Q: The target is a bacterial glycine cleavage system H protein: MTNKVIKNLYYTKSDEWLKVEDDMGTVGITDYAQDQLGDIVYLEKIKKGKKLKQGEALTTIESVKAVSDVNTPVSGEVIEVNEKVMEDTSIINKEPYGEGWIAKINIDNKDELKKLMNNQEYSEYRKE

The starting minibinder is: MNNEEFFKEARERVKRIAKKYGIENPLQYLNRAAVRVYREYGDKYNEEELFELMKKEFIELYEESTGEKVNPDAMLEAMQEYFPLFMKFIKSR

A model of the two together, with the target as the first chain:
Amino acid sequence: MTNKVIKNLYYTKSDEWLKVEDDMGTVGITDYAQDQLGDIVYLEKIKKGKKLKQGEALTTIESVKAVSDVNTPVSGEVIEVNEKVMEDTSIINKEPYGEGWIAKINIDNKDELKKLMNNQEYSEYRKE
Amino acid sequence: MNNEEFFKEARERVKRIAKKYGIENPLQYLNRAAVRVYREYGDKYNEEELFELMKKEFIELYEESTGEKVNPDAMLEAMQEYFPLFMKFIKSR
């Protein structure tokens, strides 16, 4: 089965997505990632103001099946955390690209976007 | 019981108990403890044993994460409300 992949997002090889609006990046996990994890029941607290380098663990997700890191697609500082998802992680399973976003990051260096995939590249990467 | 129903019910019940005892809502630590214990021991132990294992794991996670001792009355009441919901949810998977 083919999982949904959304236009106008950047994607990582570890199955995170990034939506860029000026210097702000919204981060979540892909439909593929939530499907592989199954029912998500825990998301480690994310501290506002945390500074991260590209690929560093933003947080950890625990599901009924597995534990996985959520890695930041870009270097930056966490400026907002989705408190609804922190209270109800099932939102990530239901709307991974919508209300299931995890954190917003003030992007340090937009040149890092060159290392990320567009929707077509990600679809090809996760084919089958 | 689907994931959405479980979270809605568990959140409301545990939030009520947290308010009653004037403590921070412990739901995430309950969820984490329950999933960890169930993954490891869910098919090895009965529900009474799983309850005690989940309670022990919850205490460890809570105290490690917050640096505060668990309130025993609040913990027992929260576990009594939480555990049946979790078992209904996880067994439907």

A: All structures and binding changes here are computed predictions, unconfirmed by measurement.

Q: What do the binder mutations p.Asn31Trp and p.Arg93Asn do?

A: Asn31, in helix 2, hydrogen-bonds to the target's Val41 backbone, and loop residue Arg93 forms a salt bridge with target Asp39. The variant is computed to be unfavorable and has no reliable bound pose. Either lost interaction, or tryptophan's bulk, could be responsible.

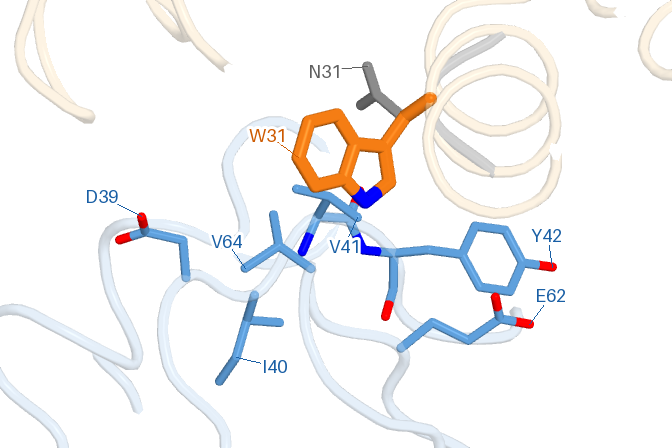
The p.Asn31Trp site overlaid on the parent's pose, with the old side chain gray, the new one orange and target residues, including Val41 and Tyr42, blue. In every panel, a dashed line is a polar contact in that particular model; the text goes by what most predictions agree on, which may be fewer bonds.

Q: What about p.Leu27Tyr with p.Gln28Glu?

A: In helix 2, Leu27 grazes target Glu87 and Gln28 rests against target Tyr42. This is a predicted loss, with the binder's placement uncertain. Added negative charge may suit this acidic surface poorly.

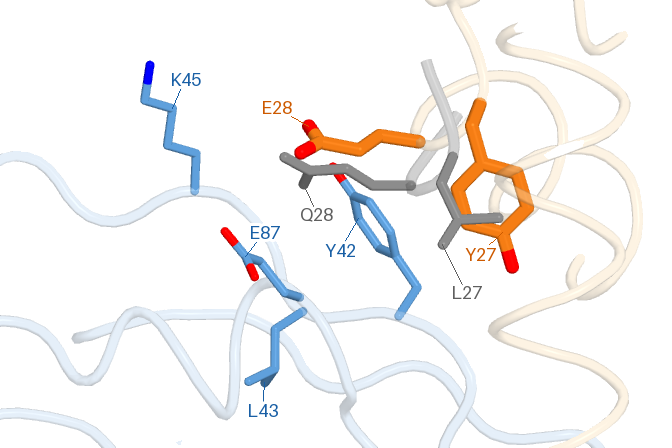
Mutations p.Gln28Glu and p.Leu27Tyr, with target Tyr42, Lys45 and Glu87.

Q: And p.Phe7Asn with p.Arg11Tyr, in helix 1?

A: Phe7 lies against target Val41 and Ser90, while Arg11 brushes target Glu87 and Asp88. Predicted binding is about unchanged, so the parent sequence stays. Asn7 makes only light contacts, perhaps offset by Tyr11 settling against target Glu87.

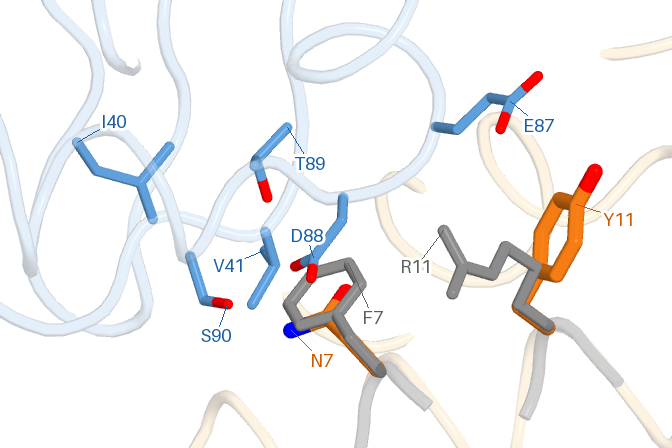
Mutations p.Phe7Asn and p.Arg11Tyr, with target Val41, Glu87 and Ser90.

Q: How does p.Phe89Leu with p.Arg93Trp fare?

A: Phe89, in helix 4, covers target Asp39 and Val64, beside Arg93's salt bridge. The pair is computed to be unfavorable, and no dependable pose emerges. Tryptophan cannot replace the charge and leucine offers less surface, so either may contribute.

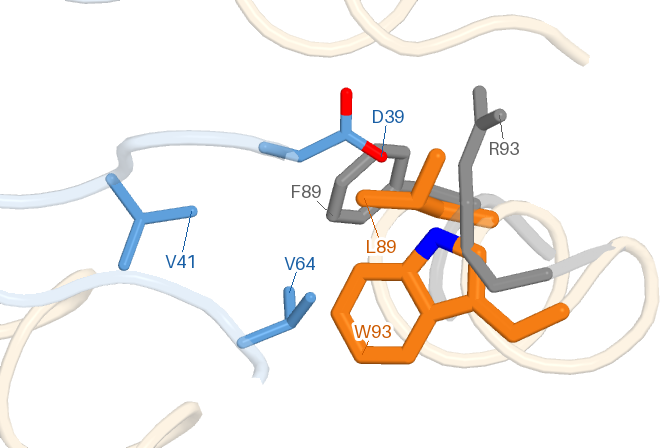
Mutations p.Phe89Leu and p.Arg93Trp overlaid on the parent's pose, with target Asp39 and Val64.

Q: What happens with p.Asn31Asp and p.Arg39His?

A: Both original helix 2 residues hydrogen-bond to the target backbone, at Val41 and Ser63 respectively. The result is a predicted loss without a trustworthy pose. Aspartate lacks asparagine's donor group, and histidine may not reach as far as needed.

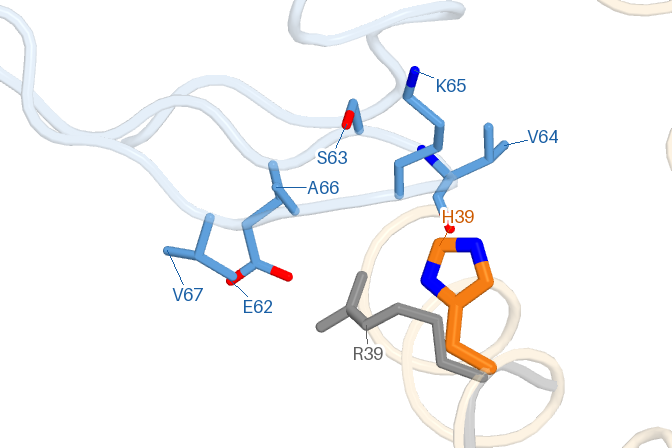
Mutation p.Arg39His overlaid on the parent's pose, with target Glu62, Ser63 and Val64.

Q: And p.Phe7Tyr with p.Asn31Ser?

A: Phe7 and Asn31 both meet target Val41, through packing and a backbone hydrogen bond. This variant is computed to be unfavorable, its binding mode unresolved. Serine may be too short, or tyrosine's hydroxyl hard to accommodate.

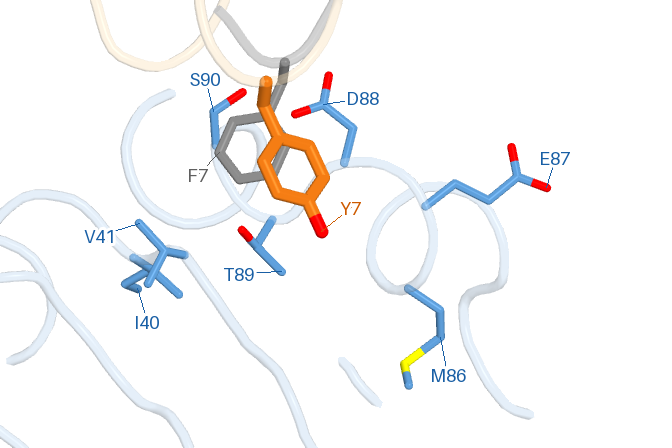
Mutation p.Phe7Tyr, with target Val41, Asp88 and Ser90.

Q: What comes of p.Arg11Lys with p.Arg32Ile?

A: Arg11 only skims the target, whereas helix 2's Arg32 hydrogen-bonds to target Tyr42 and pairs with target Glu62. The prediction is roughly neutral, and neither mutation is kept. Ile32 still lies against both residues, and a salt bridge from Lys11 to target Glu87 may compensate for the lost polar contacts.

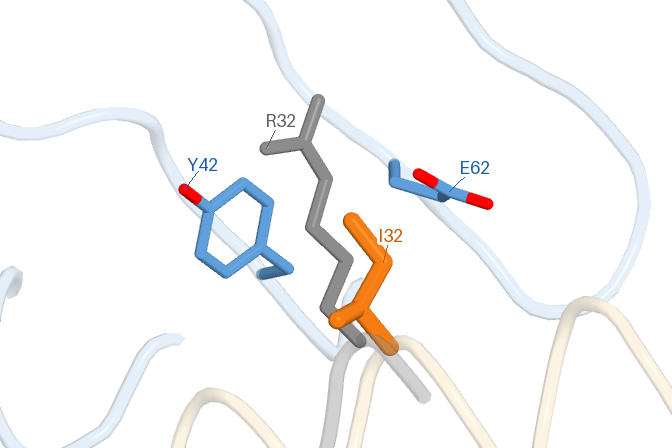
Mutation p.Arg32Ile, with target Tyr42 and Glu62.

Q: How about p.Glu4Gln with p.Tyr29Asp?

A: Glu4, in helix 1, forms a salt bridge with target Lys94; Tyr29, in helix 2, has no consistent target contact. This is a large predicted gain and becomes the parent sequence. Gln4 only brushes target Ser90 and Lys94, and Asp29 stays unengaged. Binder Val35 gains contact with target Glu62 and Ser63, and binder Arg39 with target Ala66, while binder Asn31 and Arg32 lose their hydrogen bonds to target Val41 and Tyr42. Helix 2 may be settling differently, but the contacts don't clearly explain the gain.

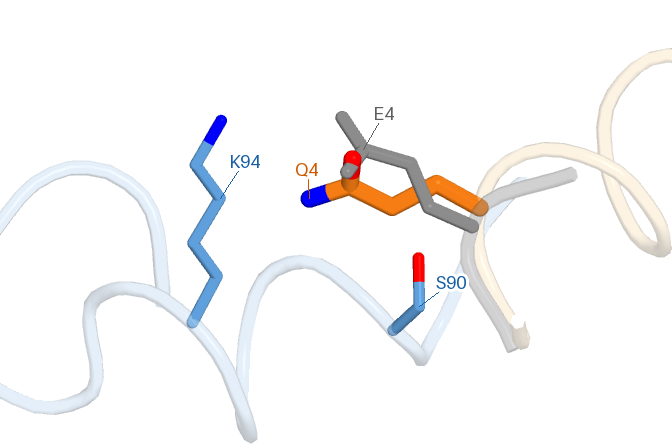
Mutation p.Glu4Gln, with target Ser90 and Lys94.

Q: What do p.Gln28Arg and p.Glu60Arg do?

A: Gln28 now hydrogen-bonds to the target's Met86 backbone; Glu60, in helix 3, makes no lasting contact. The pair is computed to be favorable and is carried forward. Arg28 keeps that bond, lies along target Tyr42, and hydrogen-bonds to it and to the target's Leu43 backbone, despite nearby target Lys45. Its reach may help, as may the extra positive charge from both mutations, though Arg60 stays off the interface.

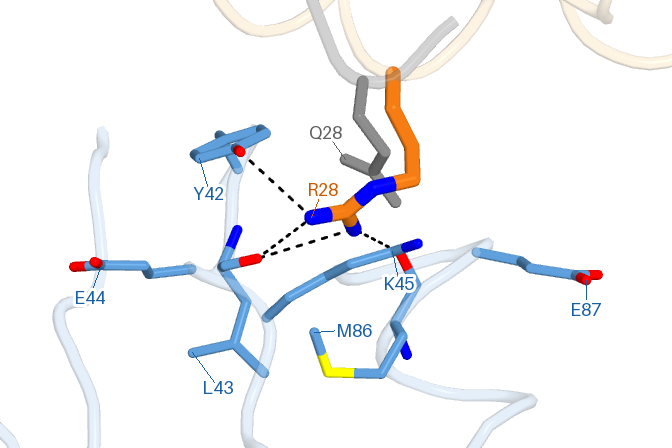
Mutation p.Gln28Arg, with target Tyr42, Leu43, Lys45 and Met86.

Q: And p.Arg28Tyr with p.Phe89His?

A: Arg28 holds that network, and Phe89 rests on target Asp39. A large predicted loss follows. His89 still meets Asp39, and Tyr28 bonds to target Tyr42, Leu43 and Lys45 but no longer Met86. Losing arginine's charge or phenylalanine's hydrophobicity could matter.

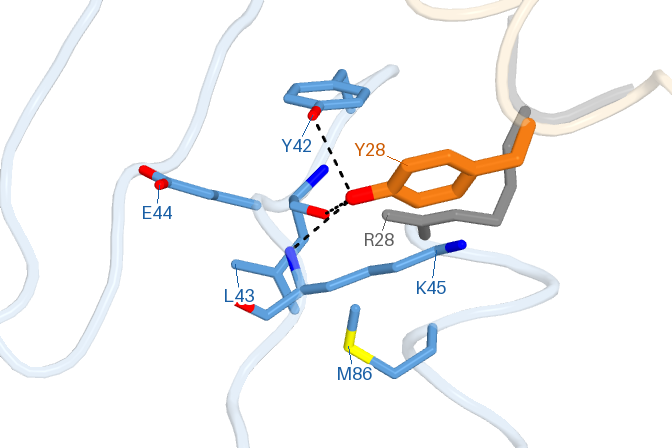
Mutation p.Arg28Tyr, with target Tyr42, Lys45 and Met86.

Q: What about p.Asn3Leu with p.Phe7Gln?

A: In helix 1, Asn3 hydrogen-bonds to target Asp39 and Asn93, and Phe7 contacts target Val41, Asp88 and Ser90. Computed binding is about level, so the parent sequence stands. Leu3 nestles against target Asp39 and Ser90, while Gln7 hydrogen-bonds to target Thr89 and the Ser90 backbone, possibly balancing what is lost.

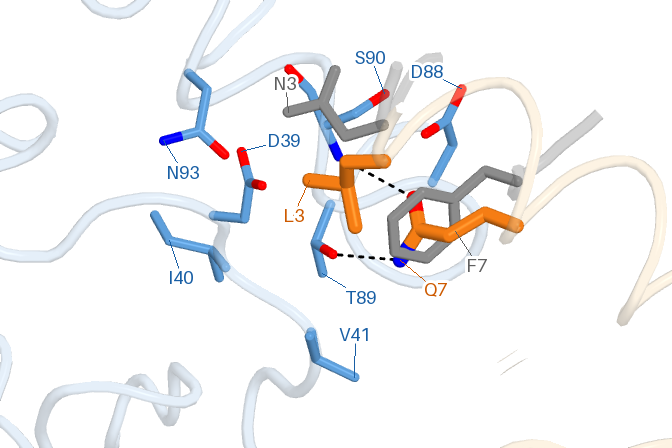
Mutations p.Phe7Gln and p.Asn3Leu, with target Asp39, Thr89 and Ser90.

Q: And p.Asn3Tyr alone?

A: Besides its hydrogen bonds, Asn3 fits against target Asp39 and Ser90. The mutation is computed to be strongly unfavorable. Tyr3 bonds to target Asn93 and the Ile40 backbone but not Asp39, and binder Gln4 and Val35 lose some packing. The large ring may nudge the binder out of position.

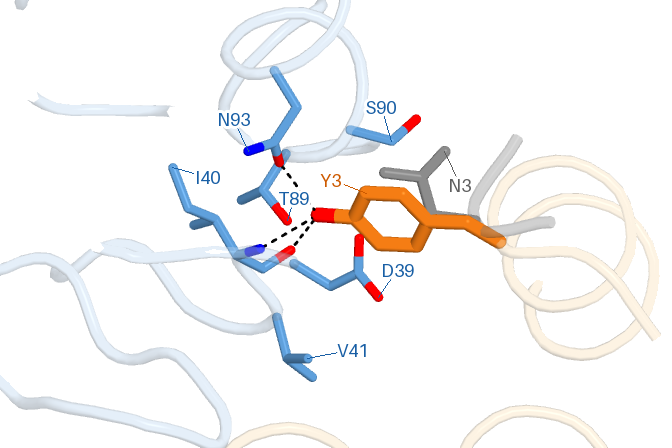
Mutation p.Asn3Tyr, with target Asp39, Ile40 and Asn93.

Q: How does p.Phe7His with p.Phe89Gln fare?

A: Phe7 sits on target Val41, Asp88 and Ser90, and Phe89 on target Asp39. The predicted loss is large. His7 retains that packing and adds hydrogen bonds to target Ile40 and Thr89, while Gln89 hardly reaches the target and binder Asn3 loses its bond to Asp39. Since other polar residues appear tolerated at position 7, position 89 is the likelier cause, though it is not isolated.

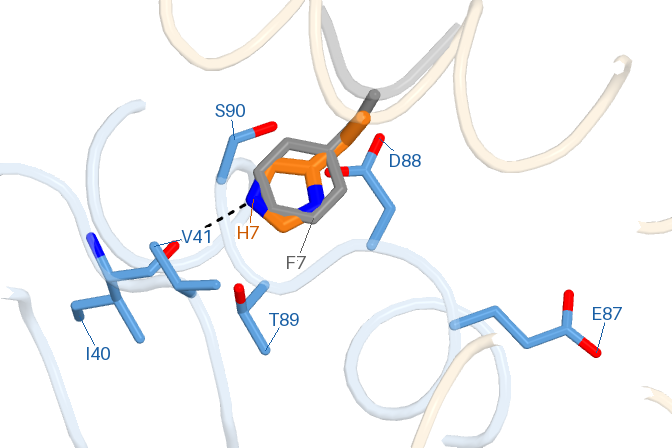
Mutation p.Phe7His, with target Ile40, Val41 and Thr89.

Q: What does p.Arg32His do?

A: In this parent sequence, Arg32 simply leans on target Tyr42. The mutation brings a predicted gain and is kept. His32 preserves that contact and hydrogen-bonds to target Glu62, while binder Arg11 gains a salt bridge with target Asp88. The compact ring probably serves both its aromatic and acidic neighbors.

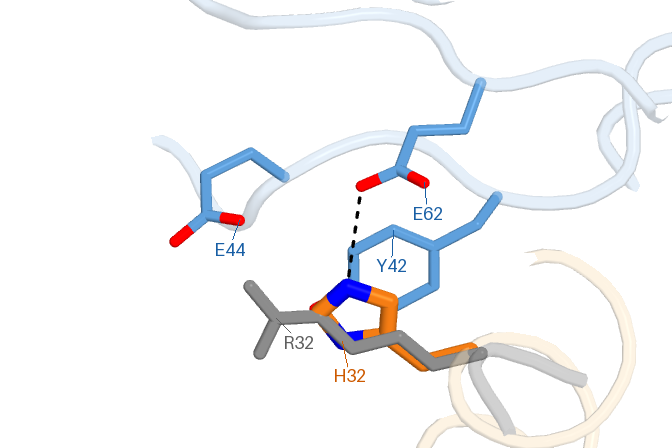
Mutation p.Arg32His, with target Tyr42 and Glu62.

Q: And p.Arg28Lys with p.Arg39Phe?

A: Arg28 bonds to target Tyr42, Leu43 and Met86. Arg39 pairs with target Glu62, bonds to the Ser63 backbone and lies across Val64, Ala66 and Val67. Replacing both is computed to be strongly unfavorable. Lys28 merely grazes target Tyr42, and Phe39 only rests on target Lys65 and Ala66. Neither seems able to reproduce arginine's branched hydrogen bonding.

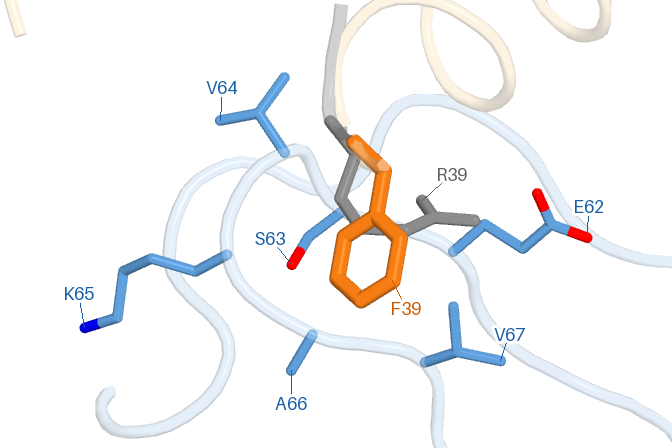
Mutation p.Arg39Phe, with target Glu62, Lys65 and Ala66.

Q: What about p.Arg28Tyr with p.Phe89Asn?

A: Arg28 again starts with its network around target Tyr42, and Phe89 against target Asp39. This is a predicted loss. Tyr28 trades the backbone bond at target Met86 for one at Lys45, Asn89 scarcely meets the target, and binder Asn3 and His32 lose their original hydrogen bonds. New helix 1 contacts apparently fail to compensate.

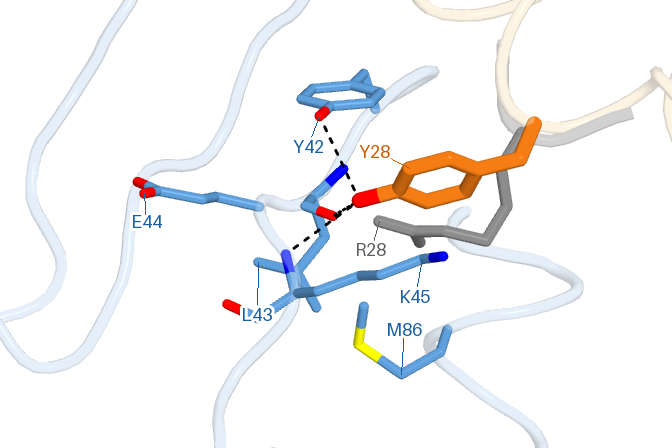
Mutation p.Arg28Tyr, with target Tyr42, Leu43 and Lys45.

Q: And p.Phe7Trp?

A: Phe7 contacts target Val41, Asp88 and Ser90. The mutation is computed to be unfavorable. Trp7 touches the same residues, but binder Asn3 loses its packing against target Asp39 and its bond to target Asn93, suggesting that the larger ring disturbs its neighbor.

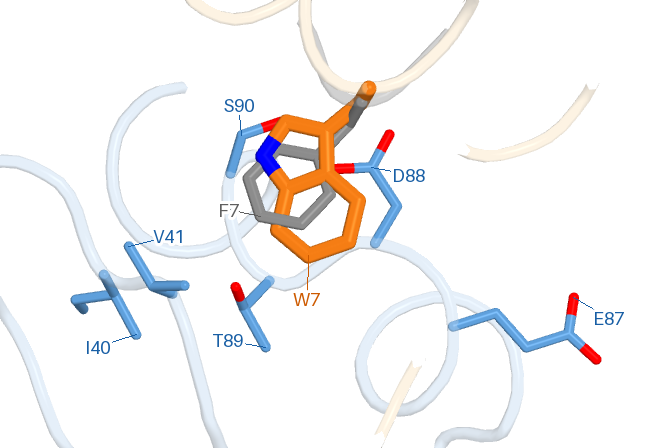
Mutation p.Phe7Trp, with target Val41, Asp88 and Ser90.

Q: Which design is best overall?

A: The one carrying p.Glu4Gln, p.Gln28Arg, p.Tyr29Asp, p.Arg32His and p.Glu60Arg, a large predicted gain over the start, with a confidently modelled interface: MNNQEFFKEARERVKRIAKKYGIENPLRDLNHAAVRVYREYGDKYNEEELFELMKKEFIRLYEESTGEKVNPDAMLEAMQEYFPLFMKFIKSR

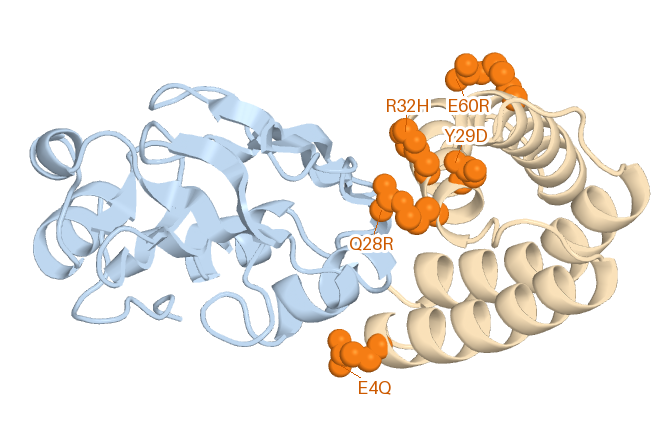
The final complex, with the target pale blue, the binder pale orange and side chains that differ from the start as orange spheres.

Q: What does this target want from a binder?

A: The predictions favor hydrogen-bond donors along helix 2: Arg28 reaching target Tyr42 and nearby backbone, His32 spanning target Tyr42 and Glu62, and Arg39 engaging target Glu62 and Ser63. Binder Val35, Tyr38 and Ile90 cover target Val64, and binder Asn31 meets target Val41. Around target Asp39, they favor a compact residue at binder position 3, a hydrophobic ring at 89 and arginine at 93. Position 7 suits phenylalanine, although asparagine and glutamine are tolerated alongside other mutations. Gln4 with Asp29, and Arg28 with Arg60, earn their gains as pairs, so their separate shares are unknown.

The predictions argue against bulky rings at position 3 and tryptophan at 7. Less certainly, because those mutations come in pairs, they also discourage replacing binder Arg28, Asn31, Arg39, Phe89 or Arg93.